The target is a YmaF-like protein from Bacillales, and the sequence used here may cover just one of its domains. The binder is a 120-residue nanobody, numbered straight along the chain rather than by an antibody scheme.

The site is a patch of β-strands and neighbouring loops. The strands supply the target's S54, K55 and the stretch from R68 to F72, along with L82 and K84, while the loops add the charged E57 and R80. Every structure and every change in binding described below is a computational prediction, with nothing measured in the lab.

Target sequence: MEIPVTGFVVNNNDSDSEHSHILYLTSWNGIPIHVHEFKGVTSFDVGHDHRYASKTEPAPSGVQHVHRYCTFTSVDNEHRHLIKGVTGPAIPLRGGGHFHCFEGCTTVSGAIPHTHEYSGKTGDALDC

Starting nanobody: QVQLQESGGGSVQAGGSLRLSCVASGSYISGYFMDWYRQAPGKQRELVAGIDIFGATTYGDFVKGRFTISRDNAKNTVYLQMDSLKPEDTAVYYCAAIDKDSDSPEPNYWGHGTQVTVSS

Folding the sequences together gives this model.
């Protein structure tokens, strides 16, 4: 199955290789895509917490959707945790745009094995 | 199967700068979290910096704003800019990759390392 995409190509002429190209995707299968910023602070467990800040994976604009996400927390107490999950559905903002709620538990980490809980709301959609 | 090759290590005086590079082959790094680790003699390997697939960065506390991780997916390369170097930064520096689809936070692939030596 062929999946139509749209985007643009930037010619990378800063190197000796004039065959270098960068592709930026702006749609998937004829539907525009977008991402959201997400950030927060985990629950306080085992005497500490962690911060996280990244973007969700892309999802189709203009239809009901969710976003997958995956990133690492800050390093605190000489360790970090992986944050991986799926947001809730899109929640409309007055005046246009939308956000998603997210929640979950981190992976196990630390010298004393433990997890943290996290929750929050994404920022507004960022078109690709 | 990702192969990682570090370069840019060497000897430098305290207060100096170095830029490490890690060139990947066998796969594109766009699907990988990329880390720099270091290991000094007699010490455990420790995380220096990490960067996710969207460019979000994290740093070990000892870095204190002196180092900067970056990625250039078009060149399949990750960098560590190291400024204001101190003798305690002397170590072998390793590049590592973590598949974003892995359920484990541990790196899947490691480079062979590059030596950094900082003289007082």
């Amino acid at each position: 199955m062929e999946i139509p995409v749209t985007g643009f190509v930037v010619n990378n002429n800063d190197s000796d290789s004039e065959h270098s190209h960068i592709l930026y995707l702006t749609s998937w299968n004829g539907i525009p895509i977008h991402v959201h910023e997400f950030k927060g602070v985990t629950s306080f467990d085992v005497g500490h917490d962690h911060r996280y800040a990244s973007k969700t994976e892309p999802a189709p604009s203009g239809v009901q959707h969710v976003h997958r996400y995956c990133t690492f927390t800050s390093v605190d107490n000489e360790h970090r945790h992986l944050i991986k999950g799926v947001t809730g559905p899109a929640i409309p903002l007055r005046g246009g745009g939308h956000f998603h709620c997210f929640e979950g538990c981190t992976t196990v980490s630390g010298a004393i094995p433990h997890t943290h809980e996290y929750s929050g709301k994404t920022g507004d959609a960022l078109d690709c | 199967q990702v192969q990682l090759q570090e370069s840019g290590g060497g000897s430098v005086q305290a207060g100096g700068s170095l830029r490490l590079s890690c060139v990947a082959s066998g796969s594109y790094i766009s699907g990988y979290f990329m880390d720099w680790y270091r290991q000094a003699p007699g010490k455990q390997r420790e995380l220096v910096a990490g960067i996710d697939i969207f460019g979000a960065t994290t740093y070990g506390d000892f870095v204190k704003g002196r180092f900067t991780i970056s990625r250039d997916n078009a060149k399949n390369t990750v960098y560590l800019q190291m400024d204001s170097l101190k003798p305690e930064d002397t170590a072998v520096y390793y590049c590592a990759a973590i598949d974003k689809d892995s359920d484990s936070p541990e790196p899947n692939y490691w480079g062979h390392g590059t030596q950094v030596t900082v003289s007082s």

In the starting model, the nanobody's CDR1 meets the target's C70, F72 and R80, its CDR2 lies against S54 to T56, and its CDR3 reaches E57, F72 and K84. Each variant is built on the best design so far, the incumbent, and compared with it.

Does D101L improve the predicted fit with the target? The nanobody's D101, in CDR3, has a backbone hydrogen bond with the target's K84.

Result: No, predicted binding worsens. The hydrogen bond is gone and leucine only grazes K84. A greasy side chain probably suits this positively charged edge less well than aspartate does.

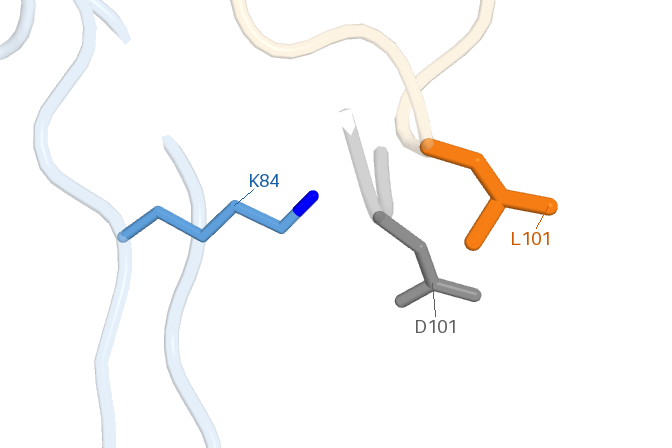
D101L beside the target's K84, with the old side chain in gray, the new one in orange and target residues in blue. Here and below, any dashes link polar atoms that lie close in one sampled model; the text counts only contacts that most of the models share.

Is P105I a predicted improvement over the incumbent? The nanobody's P105, also in CDR3, rests against the target's F72.

Result: No, it is modelled as on par, so proline stays. Isoleucine keeps the F72 contact and also reaches the target's S109, apparently to little benefit.

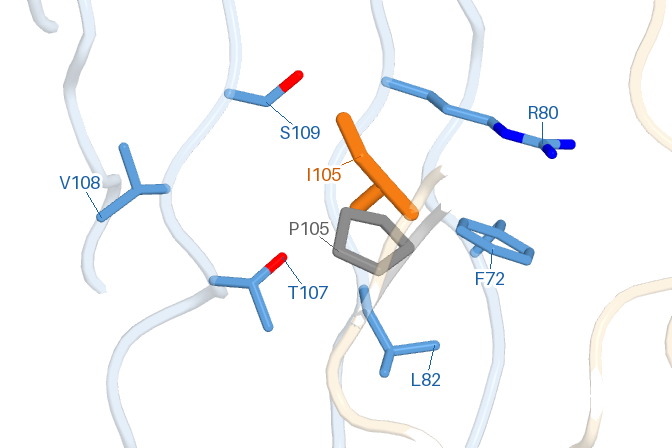
P105I with the target's F72, S109 and nearby residues.

Consider D35N. Does it raise, lower or preserve predicted binding? The nanobody's D35, in CDR1, forms a salt bridge with the target's R80.

Result: It lowers it in the model. Asparagine still hydrogen-bonds to R80, but it has no charge. Since the two side chains are nearly the same size and shape, the charge pairing is probably what counts.

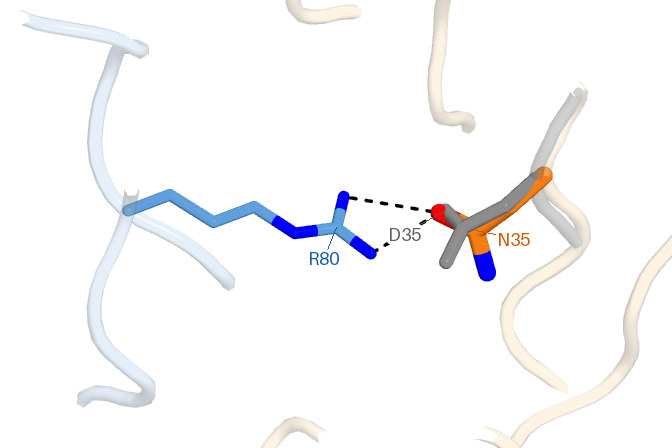
D35N and the target's R80, with the old binder laid onto the new pose.

Quick question: does A56S make the nanobody a better binder in the model? Its A56, in CDR2, sits against the target's S54.

Result: No, predicted binding stays about the same, and alanine is kept. Serine holds the S54 contact and adds a hydrogen bond to the backbone of the target's A53. That bond may only repay the cost of pulling a hydroxyl away from water.

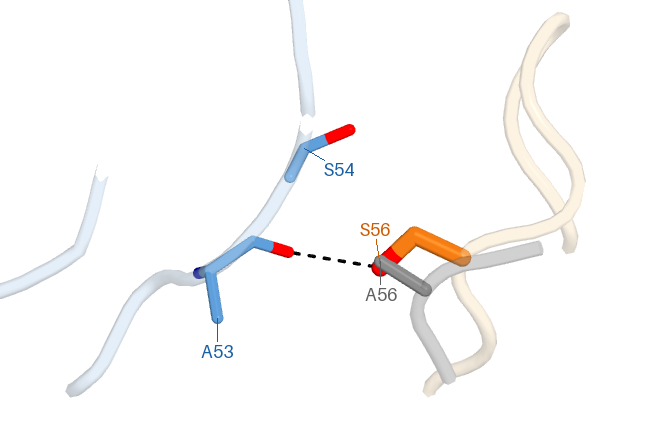
A56S next to the target's A53 and S54.

Is D52Y worth synthesizing if the goal is tighter predicted binding? The nanobody's D52, in CDR2, hydrogen-bonds to the target's S54 and T71.

Result: No, it is predicted to bind far worse. The complex cannot be placed with confidence, so there are no reliable new contacts to read. A plausible explanation is that a bulky ring cannot fit where a short carboxylate meets two polar residues.

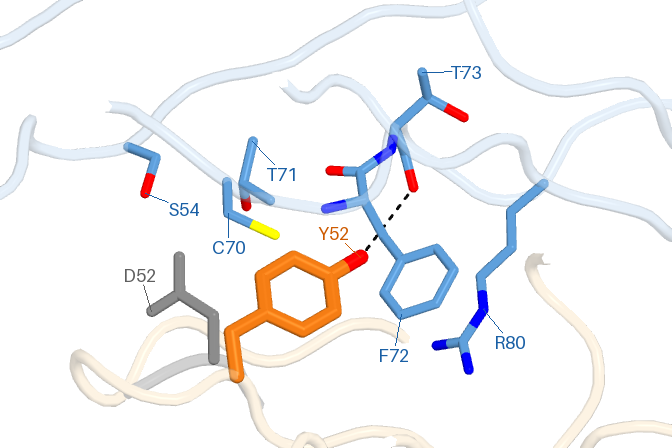
D52Y with the target's S54, T71 and their surroundings.

Does K100E tend to improve or spoil modelled binding? The nanobody's K100, in CDR3, makes a salt bridge with the target's E57.

Result: It tends to spoil it in the model. Glutamate only brushes the target's C70 and K84, and a new backbone hydrogen bond between the nanobody's P105 and the target's R80 does not compensate. Reversing the charge likely turns E57 from a partner into something to avoid.

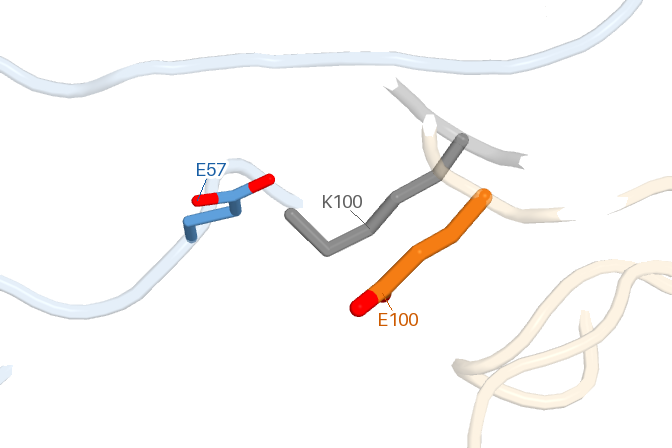
K100E and the target's E57.

Does F33Y give better predicted complementarity at the interface? The nanobody's F33, in CDR1, lies on a hydrophobic patch formed by the target's C70, F72 and L82.

Result: No, predicted binding becomes far worse, and the model no longer settles on a trustworthy arrangement. Tyrosine adds only a hydroxyl, which suggests that this patch lacks either the room or a polar partner for it.

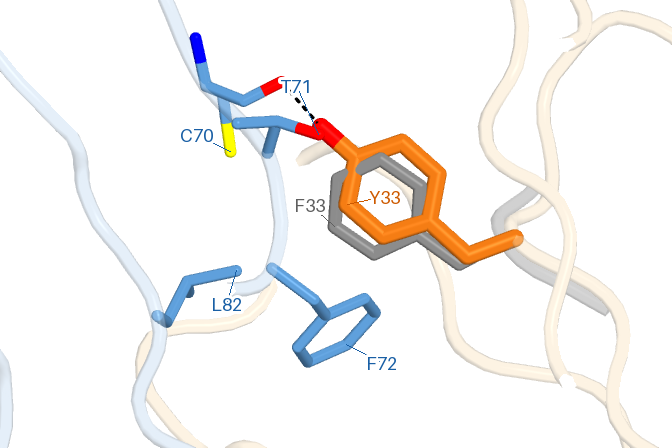
F33Y against the target's C70, T71, F72 and L82.

Is F33L expected to improve on the incumbent? It replaces the same nanobody phenylalanine, which touches the target's C70, F72 and L82.

Result: Yes, it is a predicted improvement and becomes the incumbent. Leucine contacts the target's C70, T71 and F72. The nanobody's D52 now also presses against T71, while its K100 gains contact with C70 and a backbone hydrogen bond with K84. Two contacts go: the salt bridge from the nanobody's D103 to the target's K84, and the one between its P105 and the target's F72. A smaller side chain that is still hydrophobic may let the surrounding loops settle closer to the strand.

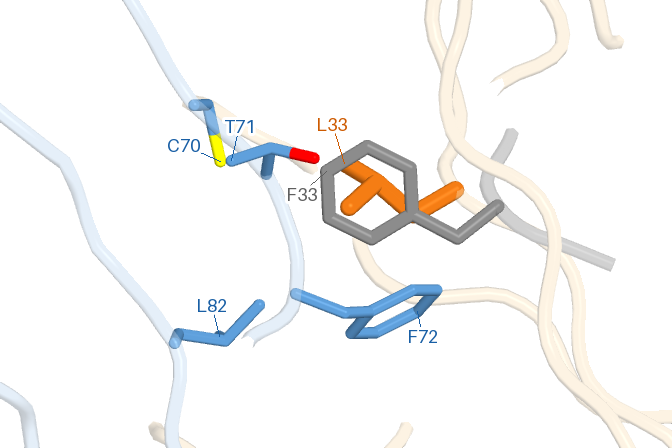
F33L against the target's C70, T71, F72 and L82.

Consider I53L and F54M together. Do they raise, lower or preserve predicted binding? Both are in the nanobody's CDR2, where I53 has no consistent contact with the target and F54 now lies across the target's K55, T56 and E57.

Result: They raise it in the model, and both are carried forward. Leucine makes no consistent contact either, methionine touches only the target's K55, and the nanobody's K100 loses its contact with C70. The contacts do not explain the gain, and neither mutation can take the credit alone.

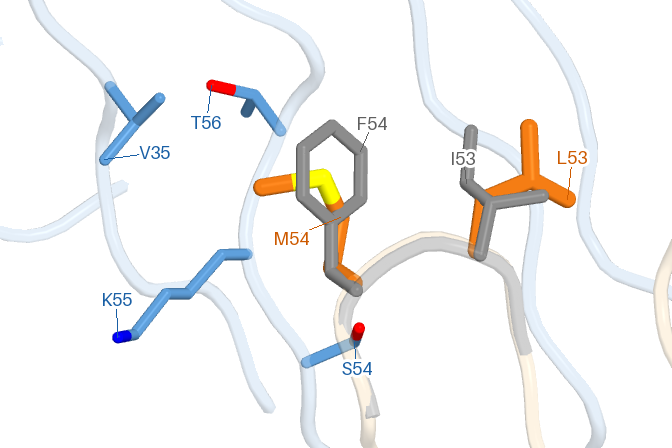
I53L and F54M near the target's S54, K55 and T56, with the old binder laid onto the new pose.

Quick question: does K100R make the modelled binding tighter? In the incumbent, the nanobody's K100 has its salt bridge with the target's E57 and a backbone hydrogen bond with K84.

Result: Yes, predicted binding goes up, and this is the new incumbent. Arginine keeps both interactions and also lies against the target's R68 and C70. Elsewhere, the nanobody's D101 forms a salt bridge with R68 and its P105 meets the target's T107. The arginine does come close to the like charges of R68 and K84, but its broader contact surface and the neighbouring salt bridge seem to outweigh that. Read alongside K100E, this suggests the position needs a positive charge.

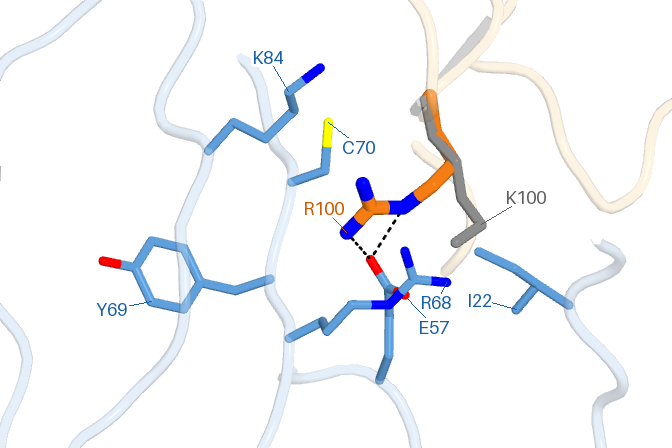
K100R among the target's E57, R68, C70 and K84, with the old binder laid onto the new pose.

Is A56I worth making for tighter predicted binding? The nanobody's A56 still rests on the target's S54.

Result: No, it is predicted to bind worse. Isoleucine touches S54 and gains no new partner. Over in CDR3, the nanobody's P105 loses the target's T107, and its R100 moves away from the charge of K84. With serine tolerated here earlier, the likely problem is the bulk of a branched side chain.

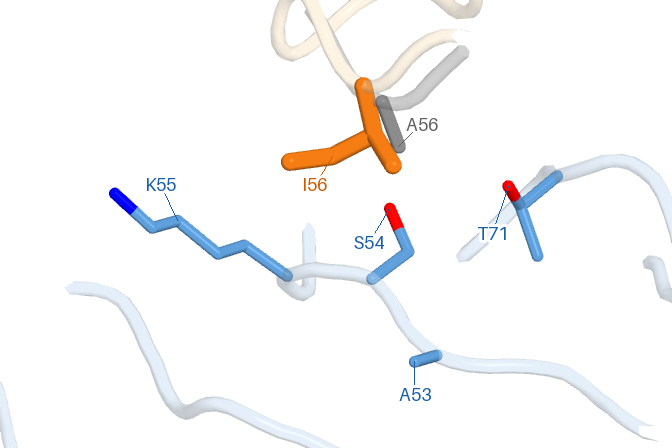
A56I near the target's A53, S54, K55 and T71.

Does D35W tend to improve or spoil predicted binding? It replaces the nanobody aspartate that pairs with the target's R80.

Result: It tends to spoil it in the model. Tryptophan lies against the target's F72 and R80, and the nanobody shifts position. Its Y37 hydrogen-bonds to R80, its L47 reaches V75 and its D52 meets F72, while its I98 loses F72. As with asparagine, the new interactions apparently cannot replace the salt bridge.

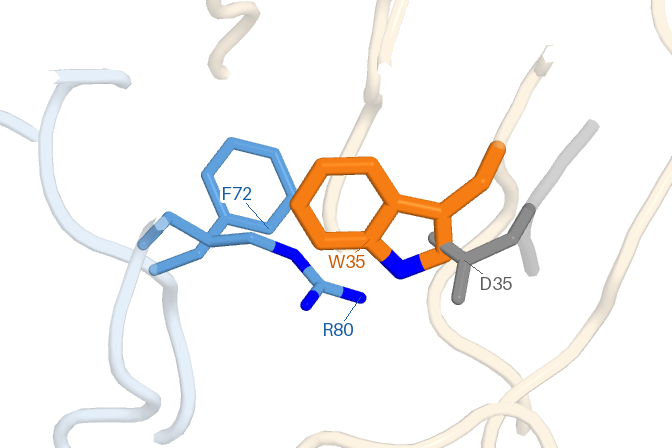
D35W with the target's F72 and R80.

Does L33P improve the modelled fit at the interface? The nanobody's L33 covers the target's C70, T71 and F72.

Result: No, predicted binding worsens. Of those three residues, proline keeps only F72. The nanobody's D52 and T58 pick up contacts with F72 and its L53 with E57, but its P105 loses T107 and its R100 draws back from the charge of K84. Proline is probably too short to cover the patch, and it may also strain the backbone.

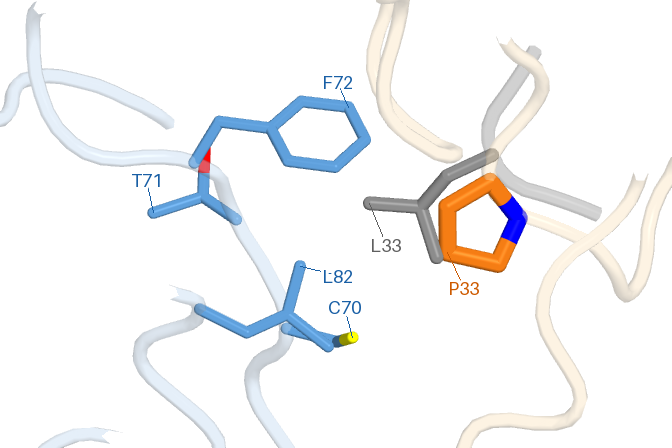
L33P against the target's C70, T71, F72 and L82.

Is the variant combining L53K and A56V a predicted improvement over the incumbent? In CDR2, the nanobody's L53 only skims the target's E57, and its A56 sits on the target's S54.

Result: No, it is a large step backward in the model. Lysine forms a salt bridge with E57 and valine keeps the S54 contact, while the nanobody's R100 ends up farther from the charge of K84. These contacts do not account for so large a drop. Valine might crowd the site as isoleucine seems to, or lysine might compete with R100 for E57, but the two mutations cannot be separated here.

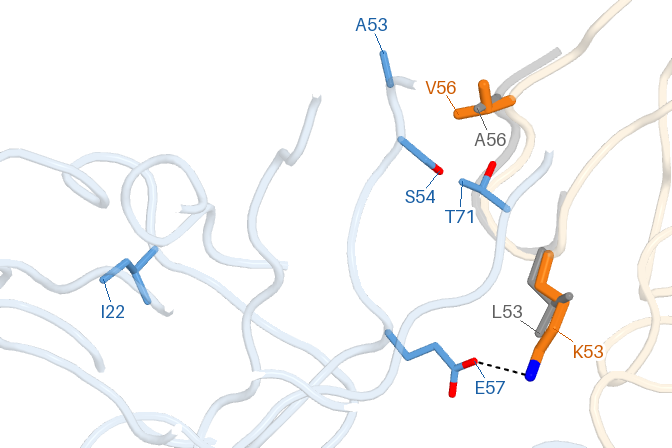
L53K and A56V near the target's A53, S54, E57 and T71.

Consider L33K. Does it raise, lower or preserve predicted binding? The nanobody's leucine here touches the target's C70, T71 and F72.

Result: It lowers it in the model. Lysine lies along the target's C70, F72 and L82, and the nanobody moves. Its R100 loses contact with R68 and C70, along with the backbone hydrogen bond to K84. Its D101 gains a backbone hydrogen bond with K84, its D103 a salt bridge with K84, and its P105 a backbone hydrogen bond with R80, but these fall short. A charged tip is probably a poor match for this hydrophobic patch.

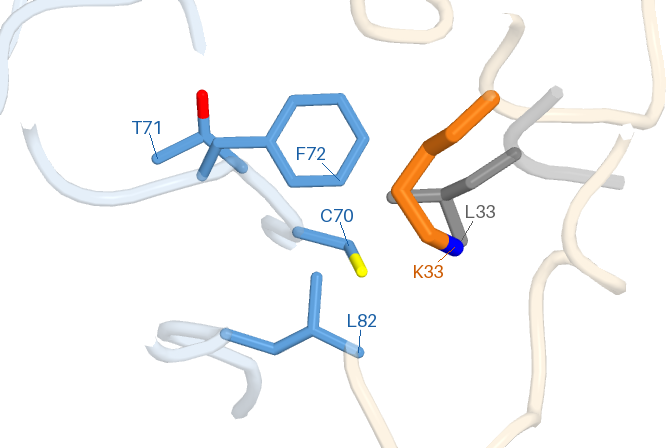
L33K against the target's C70, T71, F72 and L82.

The best design overall carries F33L, I53L, F54M and K100R. It is predicted to bind far better than the starting nanobody, and its interface is modelled with confidence.

Final nanobody: QVQLQESGGGSVQAGGSLRLSCVASGSYISGYLMDWYRQAPGKQRELVAGIDLMGATTYGDFVKGRFTISRDNAKNTVYLQMDSLKPEDTAVYYCAAIDRDSDSPEPNYWGHGTQVTVSS

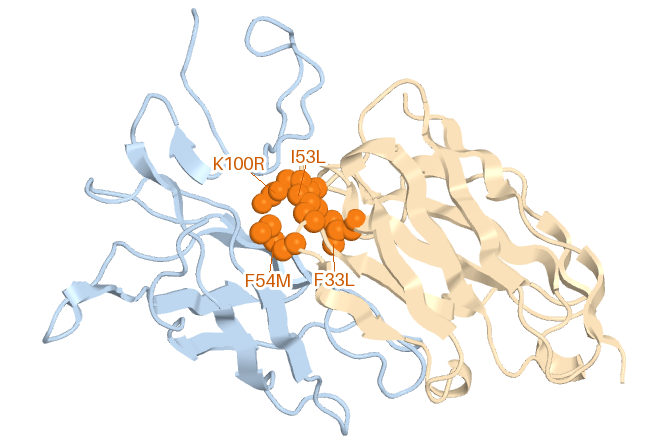
The final complex, with the target in pale blue, the binder in pale orange and the side chains that differ from the start as orange spheres.

So what does this target want from a binder? Over the target's C70, T71 and F72, the predictions favor a medium-sized hydrophobic side chain at nanobody position 33. Leucine does best among those tried, with the nanobody's I98 also resting on F72. Around that patch they favor matched polar partners: the nanobody's D35 for the target's R80, D52 for S54 and T71, R100 for E57, and D101 for R68.

In CDR2, the predictions favor a small residue at nanobody position 56, and L53 with M54 as a pair. Position 105 appears to take isoleucine as readily as proline. They argue against tyrosine, proline or lysine at 33, losing the negative charge at 35, a bulky ring at 52, a large branched residue at 56, a negative charge at 100 and leucine at 101. Several variants gain a hydrogen bond or salt bridge without any predicted benefit, so a new contact is best judged by what happens to the rest of the interface.